# Shaping a nanobody against a RelE/StbE toxin

The target was a RelE/StbE family addiction module toxin from Treponema, and the binder was a nanobody (VHH).

Target sequence: MANNWIVEFYETKAGEKPSLDFINTLEIKLKAKVFRDLGLLENKGNELRLPYSQHIDDGIFELRTIQGNNIVRHLYFFIIEKKIIITHGFRKKTQKTPLSEIQRAKDYRTDYLNRNLEAGGKK

Starting nanobody: QVQLQESGGGLVQPGGSLRLSCAASGSISSNDLMGWYRQAPGKQREPVAISIGEGLTLYAEPVKGRFTISRDNAQNKVYLQMNSLKPEDTAVYYCWLEDDVTQEESWGQGTQVTVSS

Modelled complex:
């Protein structure tokens, strides 16, 4: 039934949270829908499908939130122990997700894994 | 069909309080977005407060700290407690619902709130 996944916002080395910072720039109705969609992701995890979620490339997934003409995306990836890491969000400008946003998500994933799954850098 | 009915509007002095109520009839999911919009004369309808599931609420900046939205899912009601009212809060207030599955919006008929000496 519902497998409670843990949704976590990626935090940069400098302590910034790109996804949360982006969400806080949104008008209140769109922000509300983003949080609802994050709740759906938390409840469904890897079972979440279109129109809400789509695999994009190499384990990077896209959460899709639409409110009227406002379309925002949040990229995310899975790690062990039913955790989902949201890397960042952006407004959609084109039909396909720009390669730069995908690469940004991959860079954040690399940073996260290096700092968090290696117990703060210890080997 | 979902029908929304507002009540509790009226005339109040600056600094006063009002509590708006909205009763929803029909099939309502706890995952539906519910809330309040307002429209002042000569302005576009704008969101005021939105309830998202259990306990998460969002407010427009002009009303933060003064207005509180609450939701009673058992009775299919949403409330807006409006404190420290200002003349700028004068508007028709609309109850609003968006179905979480279809994303179709439902609107009440509106209730007038007038803040005046």
């Amino acid at each position: 039934m519902a497998n409670n996944w843990i949704v976590e916002f990626y935090e940069t080395k400098a302590g910034e949270k790109p996804s949360l910072d982006f969400i806080n720039t949104l008008e209140i109705k769109l922000k509300a829908k983003v949080f609802r969609d994050l709740g759906l992701l938390e409840n469904k995890g890897n079972e979440l499908r279109l129109p809400y979620s789509q695999h994009i490339d190499d384990g990077i997934f896209e959460l899709r939130t639409i409110q009227g003409n406002n379309i925002v995306r949040h990229l995310y990836f899975f790690i062990i122990e039913k955790k989902i890491i949201i890397t960042h969000g952006f407004r959609k400008k084109t039909q396909k997700t720009p390669l730069s946003e995908i690469q940004r998500a991959k860079d954040y994933r690399t940073d996260y894994l290096n700092r968090n799954l290696e117990a703060g850098g210890k080997k | 069909q979902v029908q929304l009915q507002e009540s509790g509007g009226g005339l109040v002095q600056p600094g006063g309080s009002l509590r708006l109520s909205c009763a929803a009839s029909g099939s309502i999911s706890s995952n539906d977005l519910m809330g309040w919009y307002r429209q002042a004369p000569g302005k576009q309808r704008e969101p005021v407060a939105i309830s998202i599931g259990e306990g998460l609420t969002l407010y427009a900046e002009p009303v933060k700290g003064r207005f509180t939205i609450s939701r009673d899912n058992a009775q299919n009601k949403v409330y807006l407690q409006m404190n420290s009212l200002k003349p700028e809060d004068t508007a028709v207030y609309y109850c609003w619902l968006e179905d979480d599955v279809t994303q179709e919006e439902s609107w009440g008929q509106g209730t007038q709130v007038t803040v005046s000496s």

Residues are numbered sequentially along each chain, rather than by an antibody scheme. All structures and effects on binding described here came from computational prediction, and none from an experiment.

The starting site was a helical surface where the target's nonpolar Ile28, Ala32 and Phe35 lay among the positively charged Lys29, Lys31, Lys33 and Arg36. The nanobody covered the nonpolar part with framework Pro47 and with Ile50, Ile52, Leu56 and Leu58 of CDR2. From CDR3, Trp96 rested against target Lys29, Glu105 formed a salt bridge to it, Glu98 paired with Lys29 and Lys33, and Gln103 hydrogen-bonded to Lys33.

Each mutant was built from the best design so far, called the parent, and compared with it.

## 1. L33I and L56I

The mutant combining L33I in CDR1 with L56I in CDR2 scored below the parent and was dropped. Binder Leu33 had only grazed target Lys33 and Arg36, whereas isoleucine settled against Lys33. However, position 56 lost its hold on target Phe35, and binder Gln103 lost its hydrogen bond. These losses may have outweighed the gain, though neither mutation could be blamed individually.

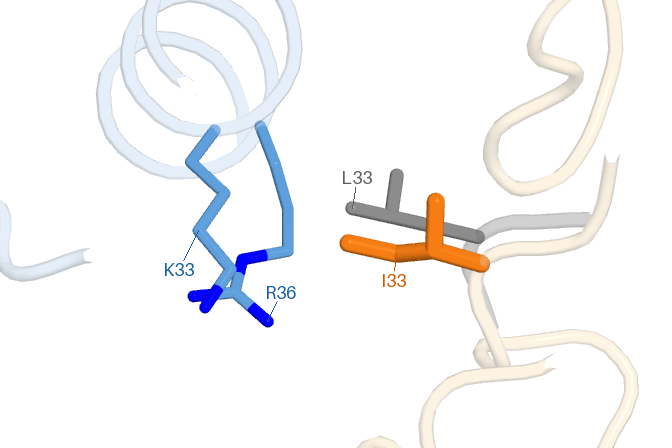
L33I beside target Lys33 and Arg36, with the old side chain in gray, the new one in orange and target residues in blue. Dashes in these pictures mark polar contacts in a single prediction; the description keeps to bonds found in a majority of the models.

## 2. N31F and Q103N

Together, N31F in CDR1 and Q103N in CDR3 were computed to be favorable, and this mutant became the parent. Binder Asn31 had scarcely reached target Arg36, but phenylalanine lay across Arg36, Gly39, Leu40 and Asn43. Glycine leaves an opening on a helix surface that can suit a flat ring. The shorter amide at binder position 103 preserved the hydrogen bond to target Lys33, and binder Asp100 gained a backbone hydrogen bond to target Tyr52. The ring was a plausible contributor, but this pair did not separate the effects.

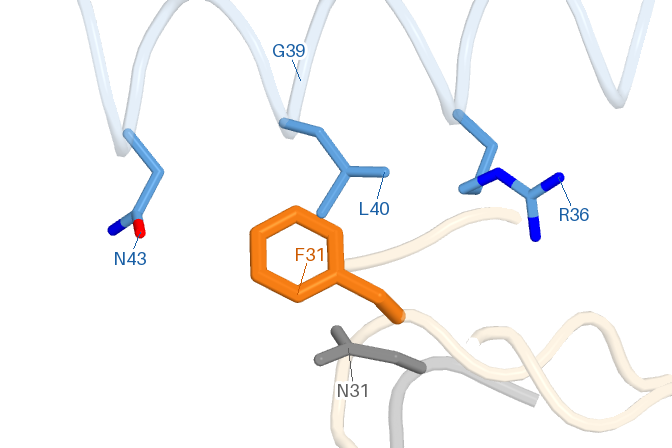
N31F with target Arg36, Gly39, Leu40 and Asn43.

## 3. I50V and E105R

Pairing I50V in CDR2 with E105R in CDR3 gave a mutant that scored far below the parent. It could not be placed reliably on the target, so its contacts were unknown. In the parent, Ile50 touched target Ile28, Lys29 and Ala32, and Glu105 formed a salt bridge with Lys29. Trimming a packed side chain and putting a positive charge opposite a lysine could each have hurt. Neither mutation was kept.

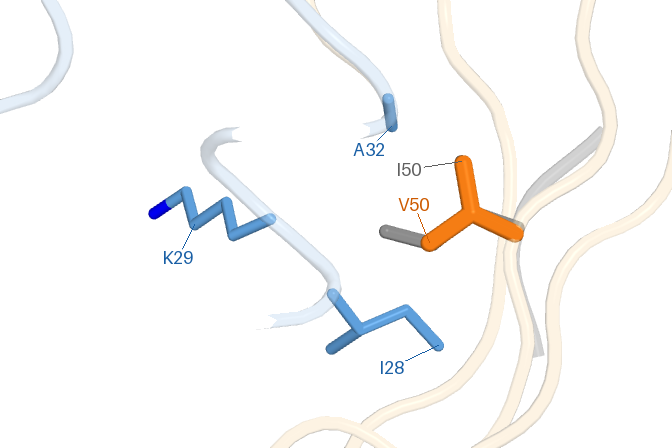
I50V with target Ile28, Lys29 and Ala32.

## 4. L58P

L58P in CDR2 was computed to be unfavorable, and leucine stayed. It had spanned target Ile28, Lys31, Ala32 and Phe35, while the more compact proline fell short of Phe35. The cost may have come from that shorter reach, or from proline's rigid backbone and missing amide hydrogen.

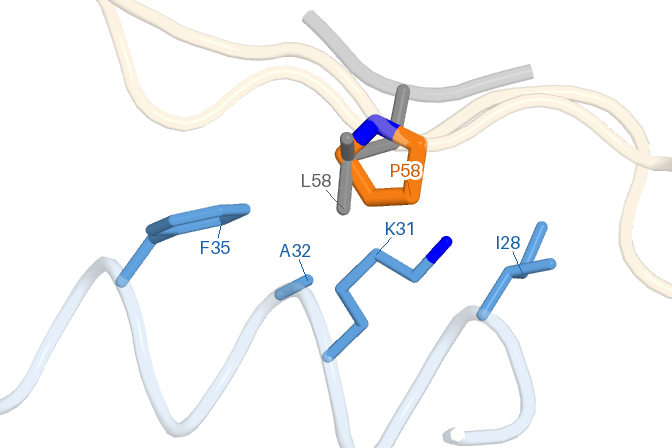
L58P among target Ile28, Lys31, Ala32 and Phe35.

## 5. V101T

With V101T in CDR3, the mutant scored about level with the parent, which was retained. Valine and threonine both merely brushed target Tyr52. They have similar shapes, and exchanging a methyl for a hydroxyl probably mattered little at the fringe of the interface.

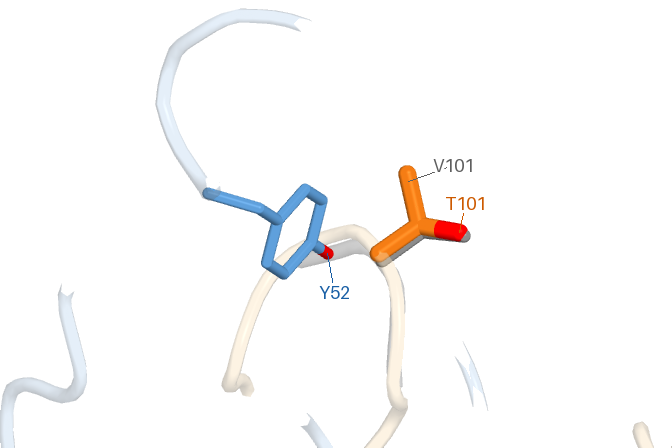
V101T near target Tyr52.

## 6. L56T

The CDR2 mutation L56T was computed to be roughly neutral and was not adopted. Threonine leaned against target Phe35 just as leucine had. Its methyl group offers some nonpolar surface, so this contact apparently did not require a full leucine side chain.

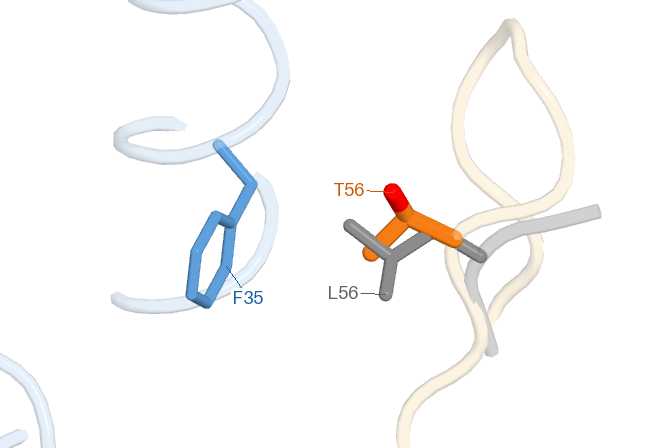
L56T beside target Phe35.

## 7. I52M

I52M in CDR2 scored about the same as the parent, so isoleucine remained. It had contacted target Ala32, Phe35 and Arg36, whereas the flexible, unbranched methionine held only Arg36. Binder Asn103 also lost its hydrogen bond to target Lys33. The contacts did not explain why these losses carried no clear penalty.

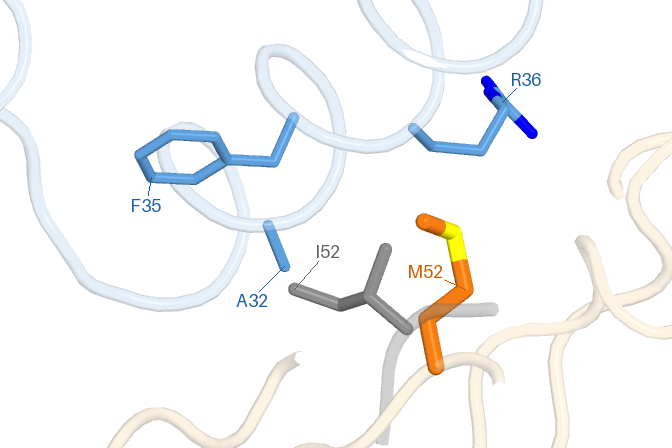
I52M with target Ala32, Phe35 and Arg36.

## 8. D99G and V101T

Combining D99G and V101T in CDR3 made no clear computed difference, and the parent stood. Binder position 99 only skimmed target Arg36 before and after, as position 101 did target Tyr52. An aspartate near an arginine can look valuable, but Asp99 had formed no steady salt bridge, which may be why its side chain was dispensable.

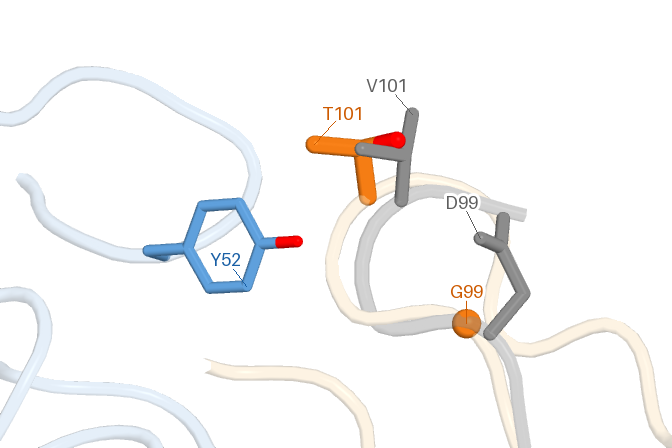
D99G and V101T near target Tyr52.

## 9. F31L

The single CDR1 mutation F31L scored far below the parent and was rejected. Phenylalanine had covered target Arg36, Gly39, Leu40 and Asn43, but leucine reached only Leu40. The backbone hydrogen bond from binder Asp100 to target Tyr52 also disappeared.

This mutant isolated position 31 and suggested that being hydrophobic was not enough there. The broad ring seemed to fit the helix surface, and perhaps also helped to position CDR3.

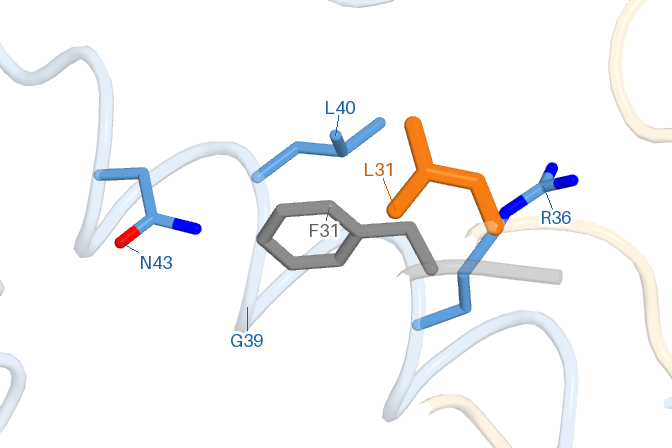
F31L with target Arg36, Gly39, Leu40 and Asn43.

## 10. L58T

L58T in CDR2 was computed to be unfavorable and was set aside. Threonine kept leucine's contacts with target Ile28, Lys31, Ala32 and Phe35, and even added a hydrogen bond to the backbone of Ile28. Meanwhile, binder Lys64 came close to target Lys31, bringing like charges together. Repulsion may have contributed, but the results for proline and threonine together suggested that this patch preferred leucine's larger nonpolar surface.

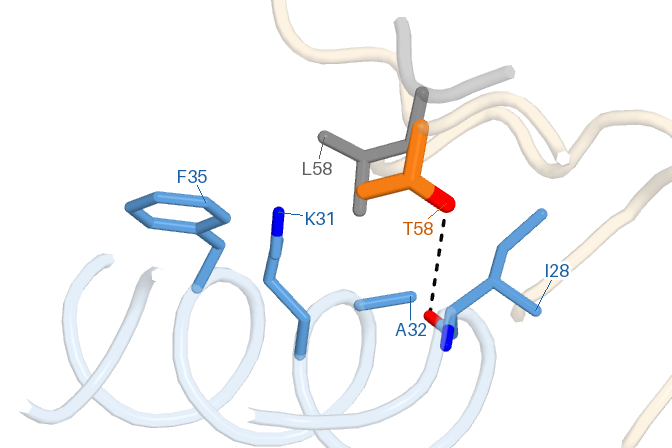
L58T among target Ile28, Lys31, Ala32 and Phe35.

## 11. L33Q and N103G

L33Q in CDR1 together with N103G in CDR3 was computed to be strongly unfavorable, leaving the parent in place. The prediction gave no trustworthy arrangement of the complex. Binder Leu33 had rested on target Arg36, and Asn103 had hydrogen-bonded to target Lys33. Glutamine made a packing position polar, while glycine removed an amide side chain and probably loosened the loop. Either or both could have been responsible.

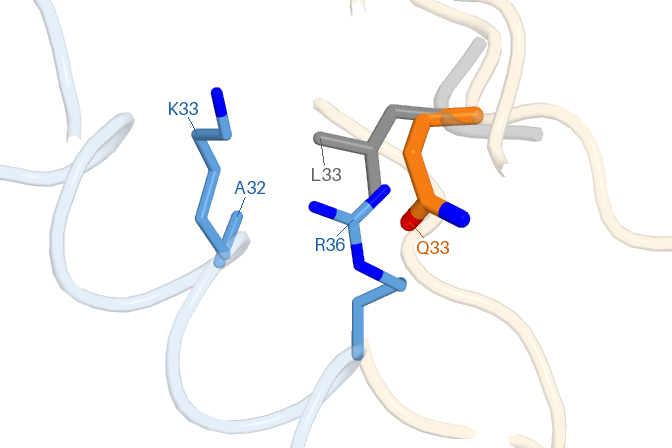
L33Q laid onto the parent's pose, with target Ala32, Lys33 and Arg36.

## 12. L56P

The L56P mutant, altered in CDR2, scored on a par with the parent and was not carried forward. Proline maintained the contact with target Phe35, although binder Asp100 lost its backbone hydrogen bond to target Tyr52. As with threonine, a smaller residue seemed adequate at position 56 while it still met the target's ring.

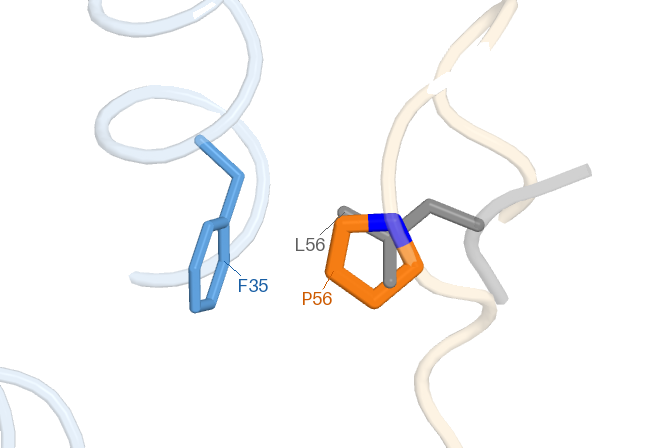
L56P beside target Phe35.

## 13. F31E and Y59R

Carrying F31E in CDR1 and Y59R in CDR2, this mutant scored far below the parent and was discarded. No dependable binding geometry emerged. Binder Tyr59 had made only glancing contact with target Ile28, whereas Phe31 had covered the patch around target Gly39. Given F31L, losing the ring was a likely cause, even though glutamate offered a charge opposite to target Arg36. A contribution from Y59R could not be excluded.

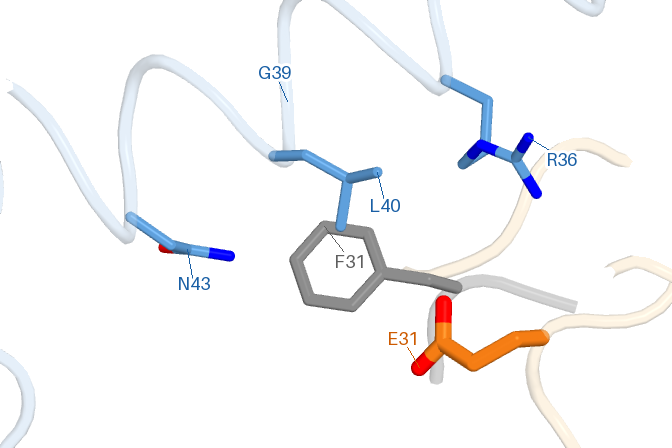
F31E with target Arg36, Gly39, Leu40 and Asn43.

## 14. F31L and D100G

F31L in CDR1, now joined by D100G in CDR3, scored below the parent, and neither was kept. Leucine again touched only target Leu40. Binder Asp100 had lain against target Arg36 and made a backbone hydrogen bond to Tyr52, while glycine made a backbone hydrogen bond to Arg36 instead. The setback was smaller than with F31L alone, so glycine may have compensated in part by letting the loop adjust.

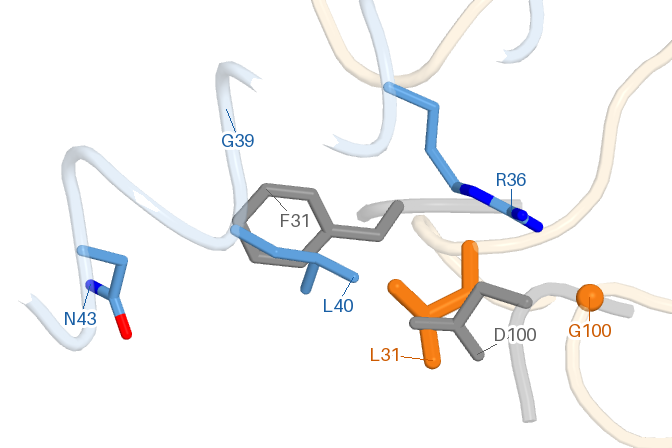
F31L and D100G with target Arg36, Gly39, Leu40 and Asn43.

## 15. E98N

E98N in CDR3 scored above the parent and was carried forward. Glutamate had formed salt bridges with target Lys29 and Lys33. Asparagine gave these up and hydrogen-bonded to target Arg36 through its side chain and backbone. Binder Phe31 also gained a backbone hydrogen bond to Arg36.

Exposed salt bridges often yield little net benefit, because charged groups are already well solvated by water. Here, neutral hydrogen bonds organized around the arginine appeared to be worth more.

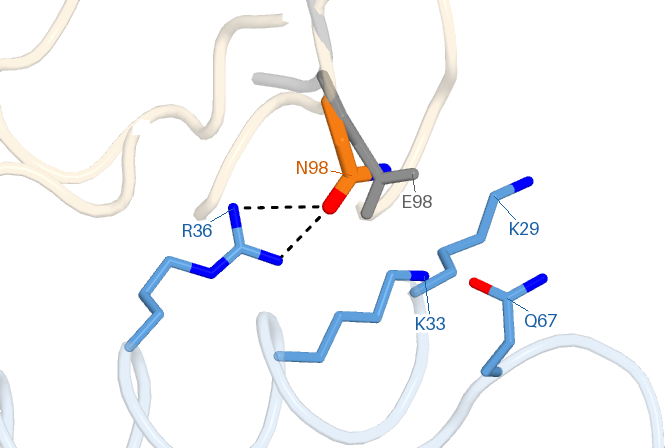
E98N with target Lys29, Lys33, Arg36 and Gln67.

## 16. D100Y

The CDR3 mutation D100Y was computed to be favorable, making this mutant the new parent. Tyrosine preserved aspartate's contact with target Arg36 and its backbone hydrogen bond to Tyr52, and also reached target Leu40. Binder Phe31 no longer lay against Arg36, and Asn98 lost its backbone hydrogen bond to that residue. Covering the nonpolar Leu40 with an aromatic ring plausibly outweighed those losses.

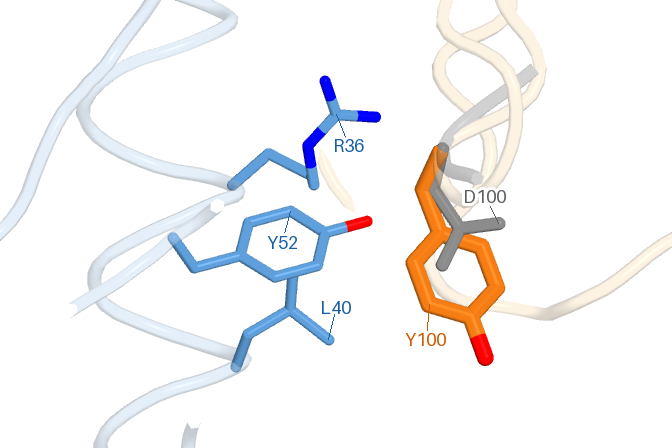
D100Y with target Arg36, Leu40 and Tyr52.

## 17. I28V

I28V in the binder's CDR1 was computed to be essentially neutral, and the parent was unchanged. Neither isoleucine nor valine made lasting contact with the target, so shortening the side chain presumably left the interface undisturbed.

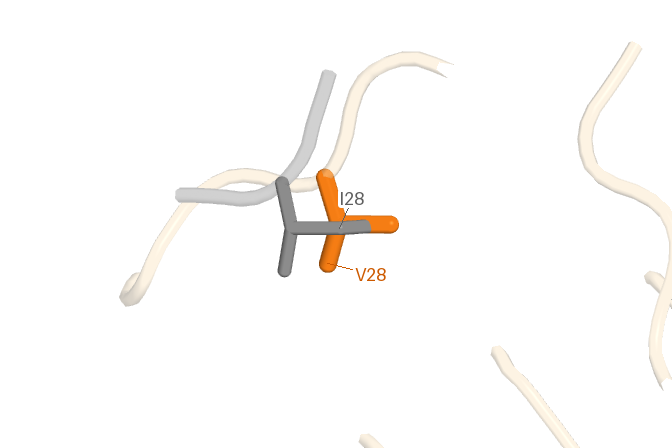
I28V in the binder, with no target residue close enough to be drawn.

## 18. Y59W

With Y59W in CDR2, the mutant scored about even with the parent and did not replace it. Tryptophan, like tyrosine, only grazed target Ile28. A larger ring apparently offered nothing where it found no further target surface to cover.

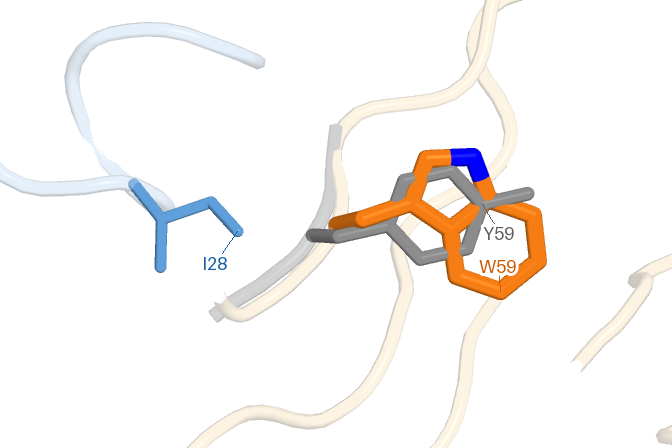
Y59W near target Ile28.

## 19. L33I

On its own, L33I in CDR1 scored below the parent, so leucine was retained. Both side chains contacted target Ala32, Lys33 and Arg36, leaving the difference unexplained by the contacts. Isoleucine branches closer to the backbone and may have fitted less comfortably, which would also agree with the first mutant.

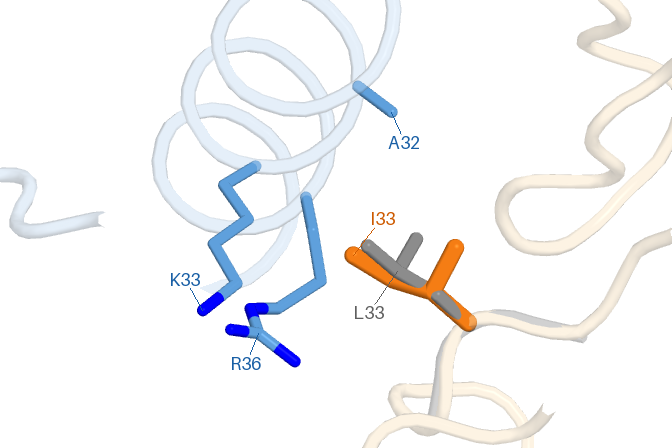
L33I with target Ala32, Lys33 and Arg36.

## The final design and what the target wanted

The best design was mutant 16, which carried N31F, E98N, D100Y and Q103N. It scored far above the starting nanobody, and its interface was predicted with confidence.

Final nanobody: QVQLQESGGGLVQPGGSLRLSCAASGSISSFDLMGWYRQAPGKQREPVAISIGEGLTLYAEPVKGRFTISRDNAQNKVYLQMNSLKPEDTAVYYCWLNDYVTNEESWGQGTQVTVSS

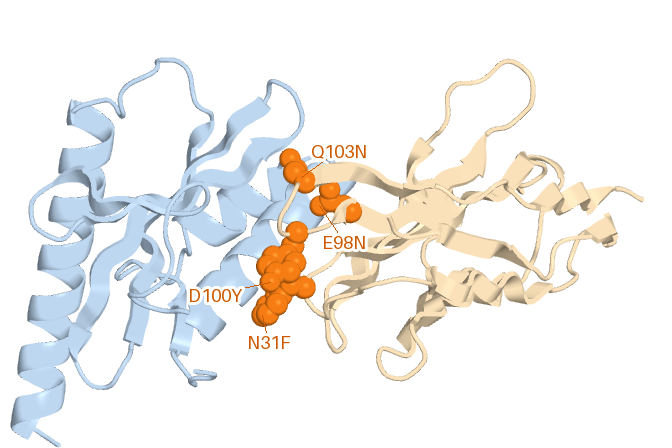
The whole final complex, with the target in pale blue, the binder in pale orange and the side chains that differ from the start as orange spheres.

The predictions favored aromatic side chains at binder positions 31 and 100, with Phe31 over target Gly39, Leu40 and Asn43, and Tyr100 against Arg36 and Leu40 while its backbone bonded to Tyr52. Although the site was rich in positive charge, neutral residues were preferred to the original acids at positions 98 and 100. Small amides supplied polar contacts, from Asn98 to target Arg36 and from Asn103 to target Lys33 and the backbone of Ile66, though Q103N was never tested alone. Binder Glu105 retained its salt bridge with target Lys29, against which binder Tyr37 and Trp96 also rested.

Across the surface around target Ile28, Ala32 and Phe35, the favored design kept the nonpolar Leu33, Pro47, Ile50, Ile52, Leu56 and Leu58. Leucine was preferred to the alternatives tried at positions 33 and 58. Positions 52 and 56 tolerated some change, and substitutions at the peripheral binder positions 28, 59, 99 and 101 brought no predicted gain.

The predictions argued most clearly against removing the ring at position 31, and also against isoleucine at 33 and proline or threonine at 58. Shortening Ile50, reversing the charge at 105, making position 33 polar and placing glycine at 103 all occurred in strongly unfavorable pairs, so each warranted caution, although their individual costs remained unknown.